Designing a minibinder against a GATA-type domain-containing protein

The target is a GATA-type domain-containing protein from Pseudomonadota, and the sequence used here may be just one domain of it: MHNSHELNVCRVCGAKQLEPPWGDDGLTPGYEICDCCGVEFGYEDMNINALKRYREKWLKKGAVWFKDKEKPAGWSLDEQLKNIPETYR

Its binding site combines short strands, which carry Y31, E32, I33 and E40, with loops that include W22, D25, L27, T28, P29, G42, Y43, E44 and M46. Aromatic and other nonpolar groups thus lie among several acidic side chains.

The starting design is a 64-residue minibinder that meets the target with two helices: DNMTPQERIAELAVKLANEQAEIVIEEFGLESGFDEETIRKLRRRLKKYFFRLFKPILEKLLEQ

Modelled complex:
């Protein structure tokens, strides 16, 4: 059972999402793209190994926003990464 | 690892849905007739369709 906080963040980067990336059950991918890391929910994050590989690649490129116009003022990578549920770290 | 049966079924359904969506797009040559955004939306619709189709079938076959 997932709390609503865990259901509403990108599993790769911790960015908050308007809709749960993997549905209300945590098992139903929405196939949307995260504005921050650019992952497609249900594709590059479909299992733990895939999402960790995508995260490492994104971090190595400097954690740049996929849609840079959506980046909040005062954004902190380290604070956002804390949003990632323990299971997906 | 220690995934639940529901988690394993969902992961398999996602894998199969993603593969089947690509097969449909390739076999019907759909990328040649549409812009990138339209193909992205179509691929998403196909993946969602196949996921909803495959998941209950897998649940029946693997939980029984």
């Amino acid at each position: 059972m997932h709390n609503s906080h865990e259901l509403n963040v990108c599993r790769v980067c911790g960015a908050k999402q308007l809709e749960p990336p993997w549905g209300d059950d945590g098992l139903t991918p929405g196939y949307e793209i995260c504005d921050c890391c650019g992952v497609e929910f249900g594709y590059e994050d479909m299992n733990i190994n895939a999402l960790k590989r995508y995260r490492e690649k994104w971090l190595k490129k400097g954690a740049v926003w996929f849609k840079d116009k959506e980046k909040p003022a005062g954004w902190s990578l380290d604070e956002q990464l804390k949003n990632i549920p323990e299971t997906y770290r | 690892d220690n995934m639940t049966p529901q988690e394993r079924i969902a992961e398999l359904a996602v894998k199969l849905a993603n593969e089947q969506a690509e097969i449909v797009i390739e076999e019907f040559g759909l990328e040649s007739g549409f812009d990138e955004e339209t193909i992205r939306k179509l691929r998403r619709r196909l993946k969602k369709y196949f996921f909803r189709l495959f998941k209950p079938i897998l649940e029946k076959l693997l939980e029984q």

All structures and outcomes described here are computed predictions, and none has been measured in an experiment. Each mutant carries one or more swaps and is compared with the reference, the best design so far, which at first is the starting design.

What does K47→F, in the binder's second helix, do? Predicted binding is far weaker. The lysine lies against target Y31 and forms a salt bridge with target E40. Phenylalanine removes the charge and adds a rigid ring, but the mutant has no reliable modelled placement on the target, so its contacts cannot tell us which change matters.

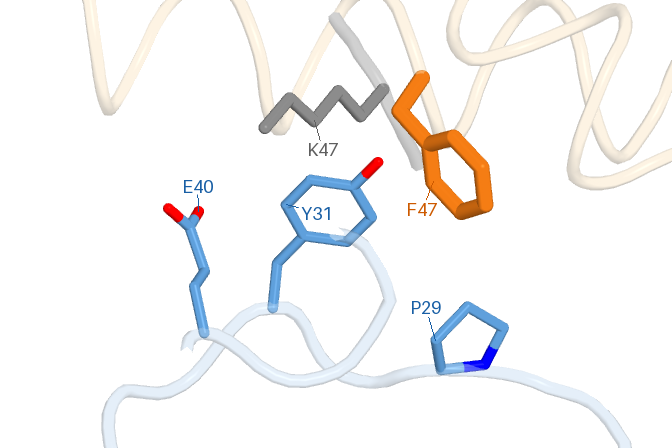
Binder swap K47→F near target P29, Y31 and E40, with the old side chain gray, the new one orange and target residues blue. These views use one predicted model apiece and draw its polar contacts as dashes; the description keeps to bonds found in a majority of the models.

How does V14→L/N18→Y/R44→S, spanning both helices, fare? It underperforms in silico. In the reference, binder V14 nestles among target W22, P29, G42 and M46, binder N18 hydrogen-bonds to target Y31 and the G42 backbone, and binder R44 pairs with target E32. The mutant's binding arrangement is uncertain. Added bulk or lost polar bonds could be responsible, and no single swap can be blamed.

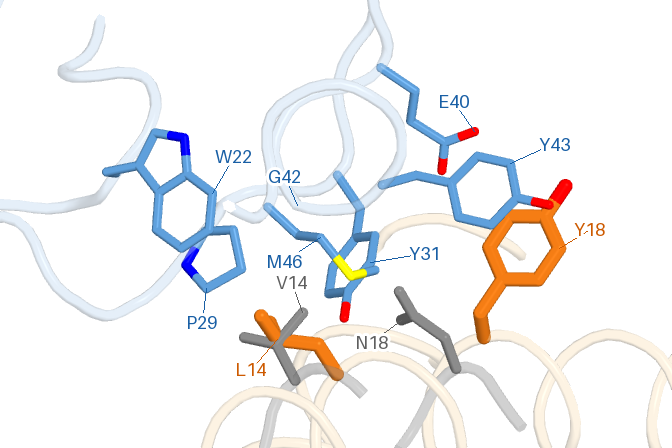
Binder swaps V14→L/N18→Y among target W22, P29, Y31, G42, Y43 and M46.

What about K47→W in the second helix? It is predicted to be very harmful, and no dependable complex emerges. Like phenylalanine, tryptophan cannot form the salt bridge to target E40, and its large ring may crowd target Y31. Charge and size both remain possible explanations.

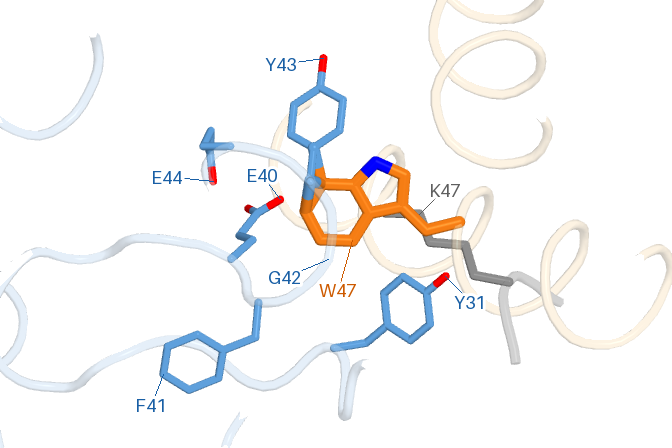
Binder swap K47→W beside target Y31, E40, G42 and Y43.

What happens with A10→L/L30→I/K47→A, which alters the first helix, the connecting loop and the second helix? Predicted binding is about the same, so the reference stays. Binder L10 touches target L27 as the alanine did, and binder position 30 makes no lasting contact in either form. Binder A47 still meets target Y31 but gives up the salt bridge. Binder N18 and E22 gain contacts with target Y43, while binder K55 loses its pairing with target D25, so gains and losses may cancel.

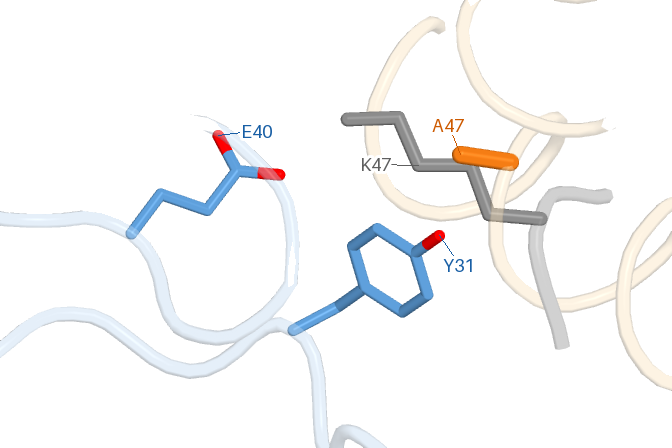
Binder swap K47→A with target Y31 and E40.

And K47→A by itself? It outperforms the starting design by a wide margin in silico and becomes the reference. Alanine keeps the contact with target Y31, and binder R43 takes over the salt bridge to target E40. Binder N18 now rests against target Y43, to which binder E22 forms a hydrogen bond.

The lysine's charge is evidently dispensable, which suggests that the aromatic swaps suffer from their bulk and that a small residue lets its neighbors engage. The comparison also implies that A10→L, L30→I or both offset this benefit in the previous mutant.

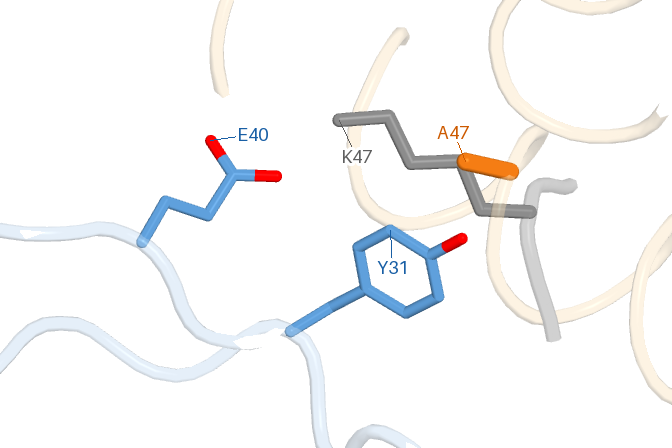
Binder swap K47→A next to target Y31 and E40.

Does E31→R, a charge reversal in the binder's loop, matter? It is predicted to be harmless but brings no gain, and it is not kept. Neither side chain holds a contact with the target, so the added positive charge has no steady partner there. Elsewhere, the hydrogen bond from binder E22 to target Y43 disappears at no apparent cost.

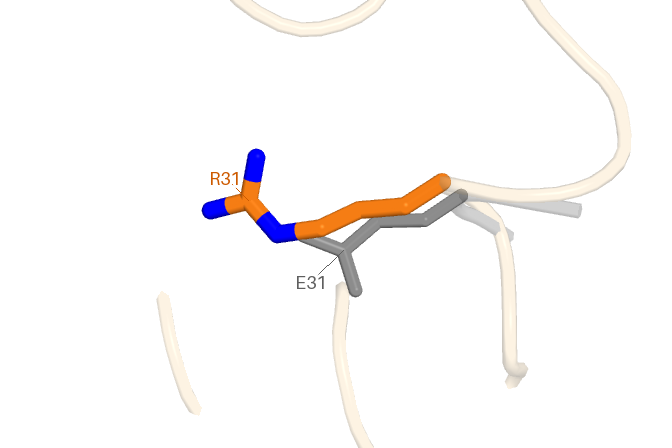
Binder swap E31→R, with no target residue near enough to be drawn.

What comes of V14→N/E22→D in the first helix together with K48→I in the second? Predicted binding is weaker. Binder N14 trades most of valine's packing for hydrogen bonds to target Y31 and the G42 backbone, while binder N18 loses its bond to that tyrosine. Binder D22 still bonds to target Y43, binder I48 still touches target Y31, and binder F51 now reaches that ring too. These contacts point to no clear culprit.

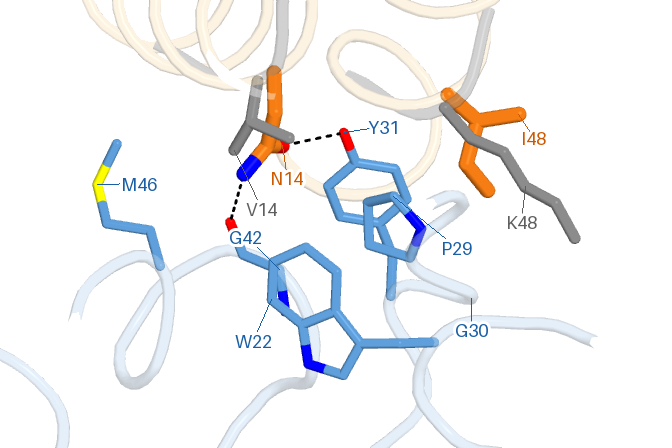
Binder swaps V14→N/K48→I with target W22, P29, Y31, G42 and M46.

How does the first helix respond to E22→Y? Predicted binding is essentially unchanged, and the reference stands. The new tyrosine keeps a hydrogen bond to target Y43 and also leans on it, but binder R43 loses its own packing against that residue. One contact may simply be replacing another.

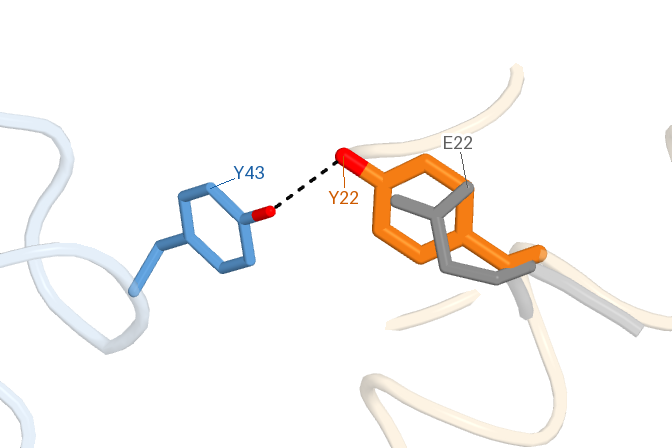
Binder swap E22→Y beside target Y43.

What is the effect of V14→N/I23→R/K48→I, spread over both helices? The mutant underperforms in silico. Binder N14 again bonds to target Y31 and the G42 backbone, and binder N18 again lets go of that tyrosine. Binder position 23 has no stable contact with the target before or after, and binder I48 stays against target Y31. Two mutants with weaker predicted binding now share V14→N and K48→I, but they cannot separate the two swaps.

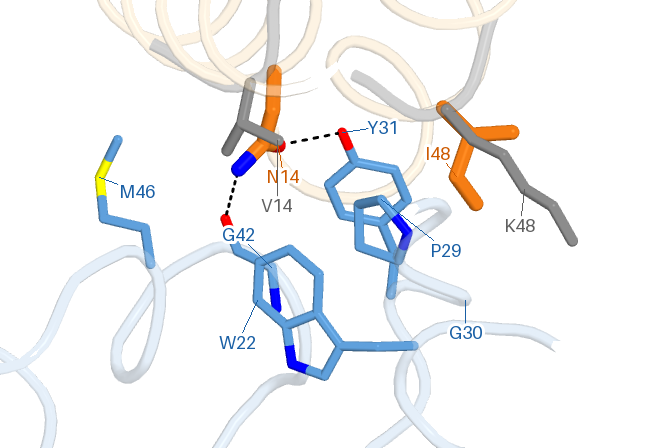
Binder swaps V14→N/K48→I near target W22, P29, G30, Y31, G42 and M46.

Where does D1→S/V14→N/E22→D, at the binder's N-terminus and in its first helix, lead? The combination is predicted to be helpful, and it becomes the reference, with A47 retained. Binder S1 does not engage the target, and binder D22 only grazes target Y43. Binder N14 exchanges valine's nonpolar contacts for hydrogen bonds to target Y31 and the G42 backbone, replacing binder N18 as the tyrosine's partner. Binder F51 gains contact with target Y31, and binder R40 settles against target I33 and bonds to the G38 backbone.

No single swap can take the credit. Still, V14→N/E22→D underperforms in silico alongside K48→I and outperforms alongside D1→S, which casts suspicion on the isoleucine.

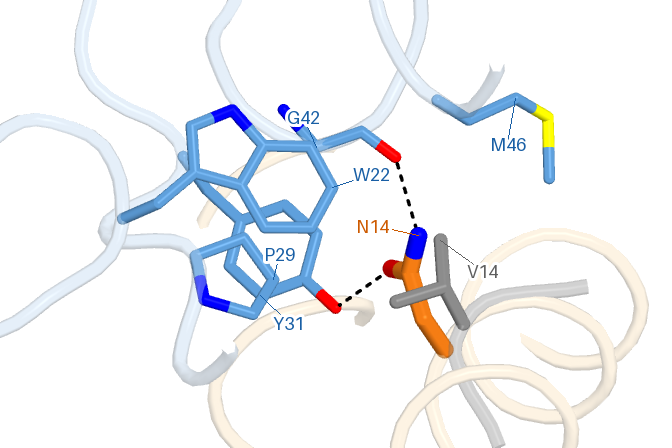
Binder swap V14→N among target W22, P29, Y31, G42 and M46.

What follows from A10→V/A17→K/R44→E, across the two helices? Predicted binding is far weaker, with no trustworthy placement of the binder. In the reference, binder A10 and A17 only brush target L27 and Y31, respectively. Binder R44 does much more, pairing with target E32, bonding to the target's Y31 backbone and lying across its I33 and E40. A glutamate among those acids would probably be repelled, though the larger side chains replacing the two alanines may also contribute.

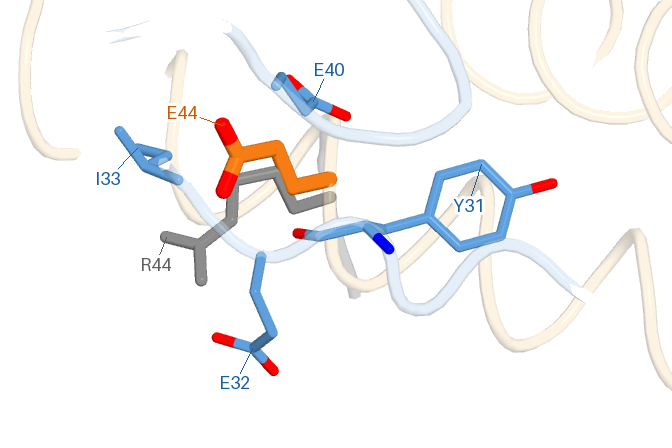
Binder swap R44→E, laid onto the reference's pose, with target Y31, E32, I33 and E40.

Does F34→Y/L42→I/Y49→G, in the binder's loop and second helix, change anything? The set is predicted to be harmless, with no advantage, and is not carried forward. None of these positions has a persistent contact with the target in either version, which fits the result. Glycine generally destabilizes helices, but no such cost shows in this comparison.

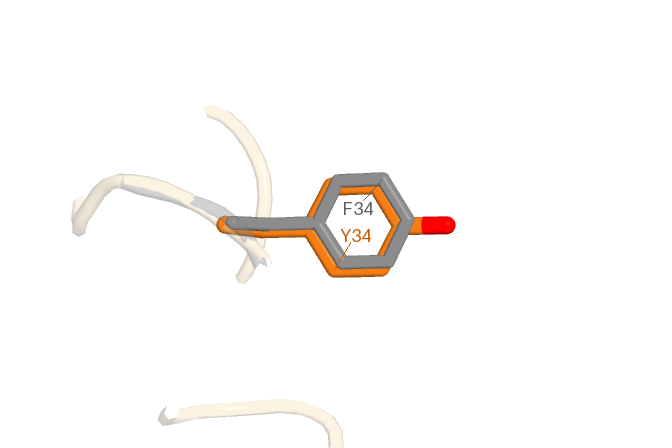
Binder swap F34→Y, with no target residue within drawing distance.

What does F51→S do in the second helix? This single swap is predicted to be very harmful. Phenylalanine spans target T28, P29 and Y31, whereas serine reaches only the tyrosine. Binder R40 also loses its contacts with target I33, G38 and E44, and a new hydrogen bond from binder R52 to the target's P29 backbone does not compensate. The broad nonpolar ring probably helps seat the whole helix.

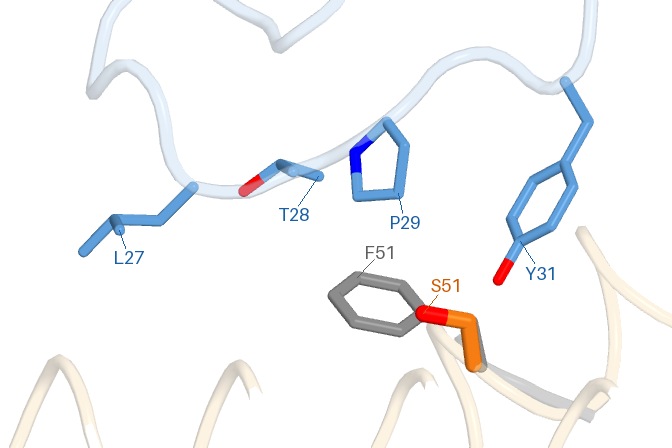
Binder swap F51→S near target L27, T28, P29 and Y31.

How does P5→T/Q20→M/K48→I compare? It underperforms badly in silico. Binder positions 5 and 20, in the first helix, make no regular contact with the target. In the second helix, I48 touches target Y31 as the lysine does, but the salt bridge from binder K55 to target D25 is lost. A flexible, positive lysine may suit this acidic surface better than a branched, neutral isoleucine, although the other swaps could act indirectly.

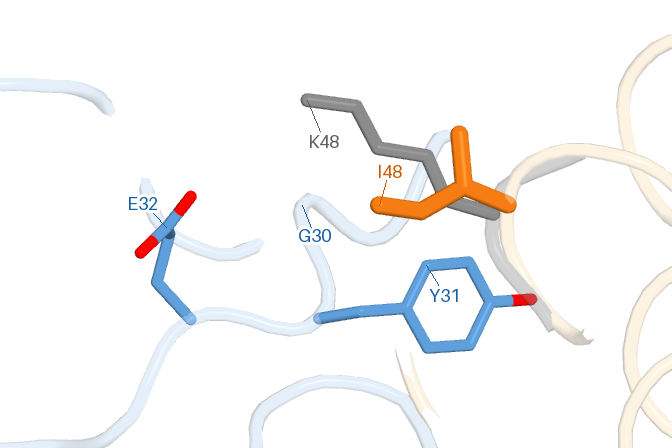
Binder swap K48→I with target G30, Y31 and E32.

And P5→I/K48→I/E63→K, with one swap in the first helix and two in the second? Predicted binding is far weaker. Binder positions 5 and 63 have no steady partner on the target, and binder I48 keeps the contact with target Y31, so the contacts do not explain the drop. Every mutant containing K48→I has underperformed in silico, making it the likely cause, though it never appears alone.

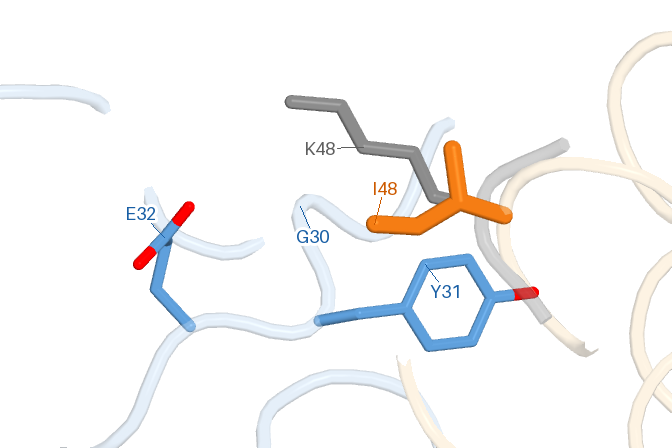
Binder swap K48→I beside target G30, Y31 and E32.

What about E63→A, near the end of the second helix? It is predicted to be neutral, and the reference is unchanged. Neither glutamate nor alanine engages the target. Losing this negative charge is therefore unlikely to explain the previous result, although alanine does not test the effect of adding a lysine.

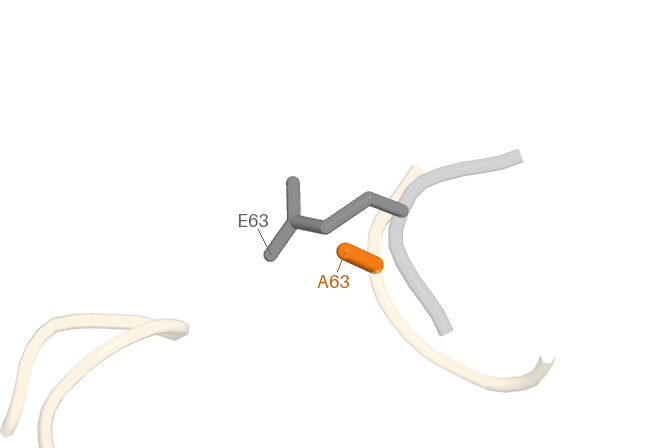
Binder swap E63→A, with no target residue close enough to appear.

How does N14→T/D22→Y/R43→Y, involving both helices, turn out? It underperforms the reference by a wide margin in silico. Binder T14 rests against target P29, G42 and M46 but lacks asparagine's hydrogen bonds. Neither new tyrosine holds on to the target, so binder R43's salt bridge to target E40 and its packing against target Y43 are gone. Binder R40 also loses target I33, G38 and E44. Hydrogen bonds from binder E11 to target N47 and from binder N18 to target Y31 do not make up the difference. The lost arginine contacts plausibly matter, but the swaps cannot be judged separately.

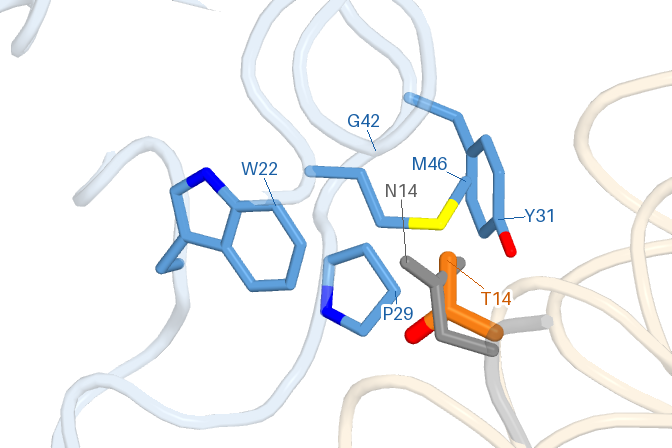
Binder swap N14→T among target W22, P29, Y31, G42 and M46.

The best design overall carries D1→S/V14→N/E22→D/K47→A. Its predicted binding is far stronger than that of the starting design, and its interface is modelled with confidence.

Its sequence is: SNMTPQERIAELANKLANEQADIVIEEFGLESGFDEETIRKLRRRLAKYFFRLFKPILEKLLEQ

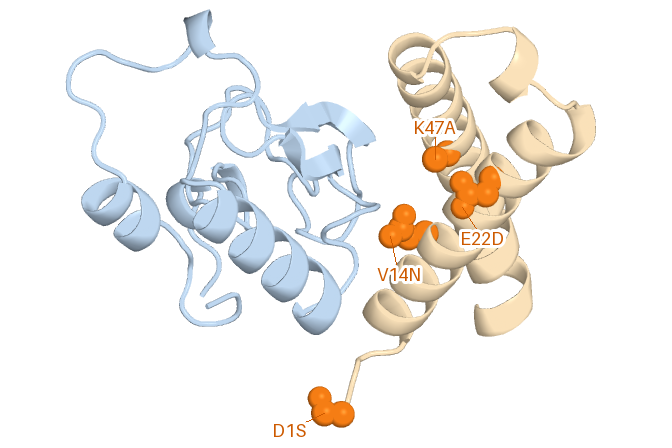
The whole final complex, with the target pale blue, the binder pale orange and side chains that differ from the start as orange spheres.

The predictions favor a binder that surrounds target Y31 with side chains of suitable size. The clearest evidence, from single swaps, supports a small alanine at binder position 47 and a broad phenylalanine at position 51, which also covers target T28 and P29. On the first helix, the favored design uses N14 and N18 to hydrogen-bond to the target's G42 backbone, with N14 also bonding to target Y31, although N14 is only ever introduced with other swaps. Binder E7 adds packing against target L27.

Around this center, the predictions favor long, positive side chains on the second helix facing the target's acids. Binder R40, R43, R44 and K55 pair with target E44, E40, E32 and D25, respectively, while binder K48 lies against target Y31. Placement matters, since binder position 47 does better in silico with alanine than with a salt-bridging lysine.

The predictions argue against large aromatics at binder position 47 and serine at 51. With less certainty, because the swaps come in groups, they also disfavor isoleucine at 48, glutamate at 44 and tyrosine at 43. Tyrosine at binder position 22 on its own, alanine at 63, and the swaps tried at 31, 34, 42 and 49 leave predicted binding about where it was.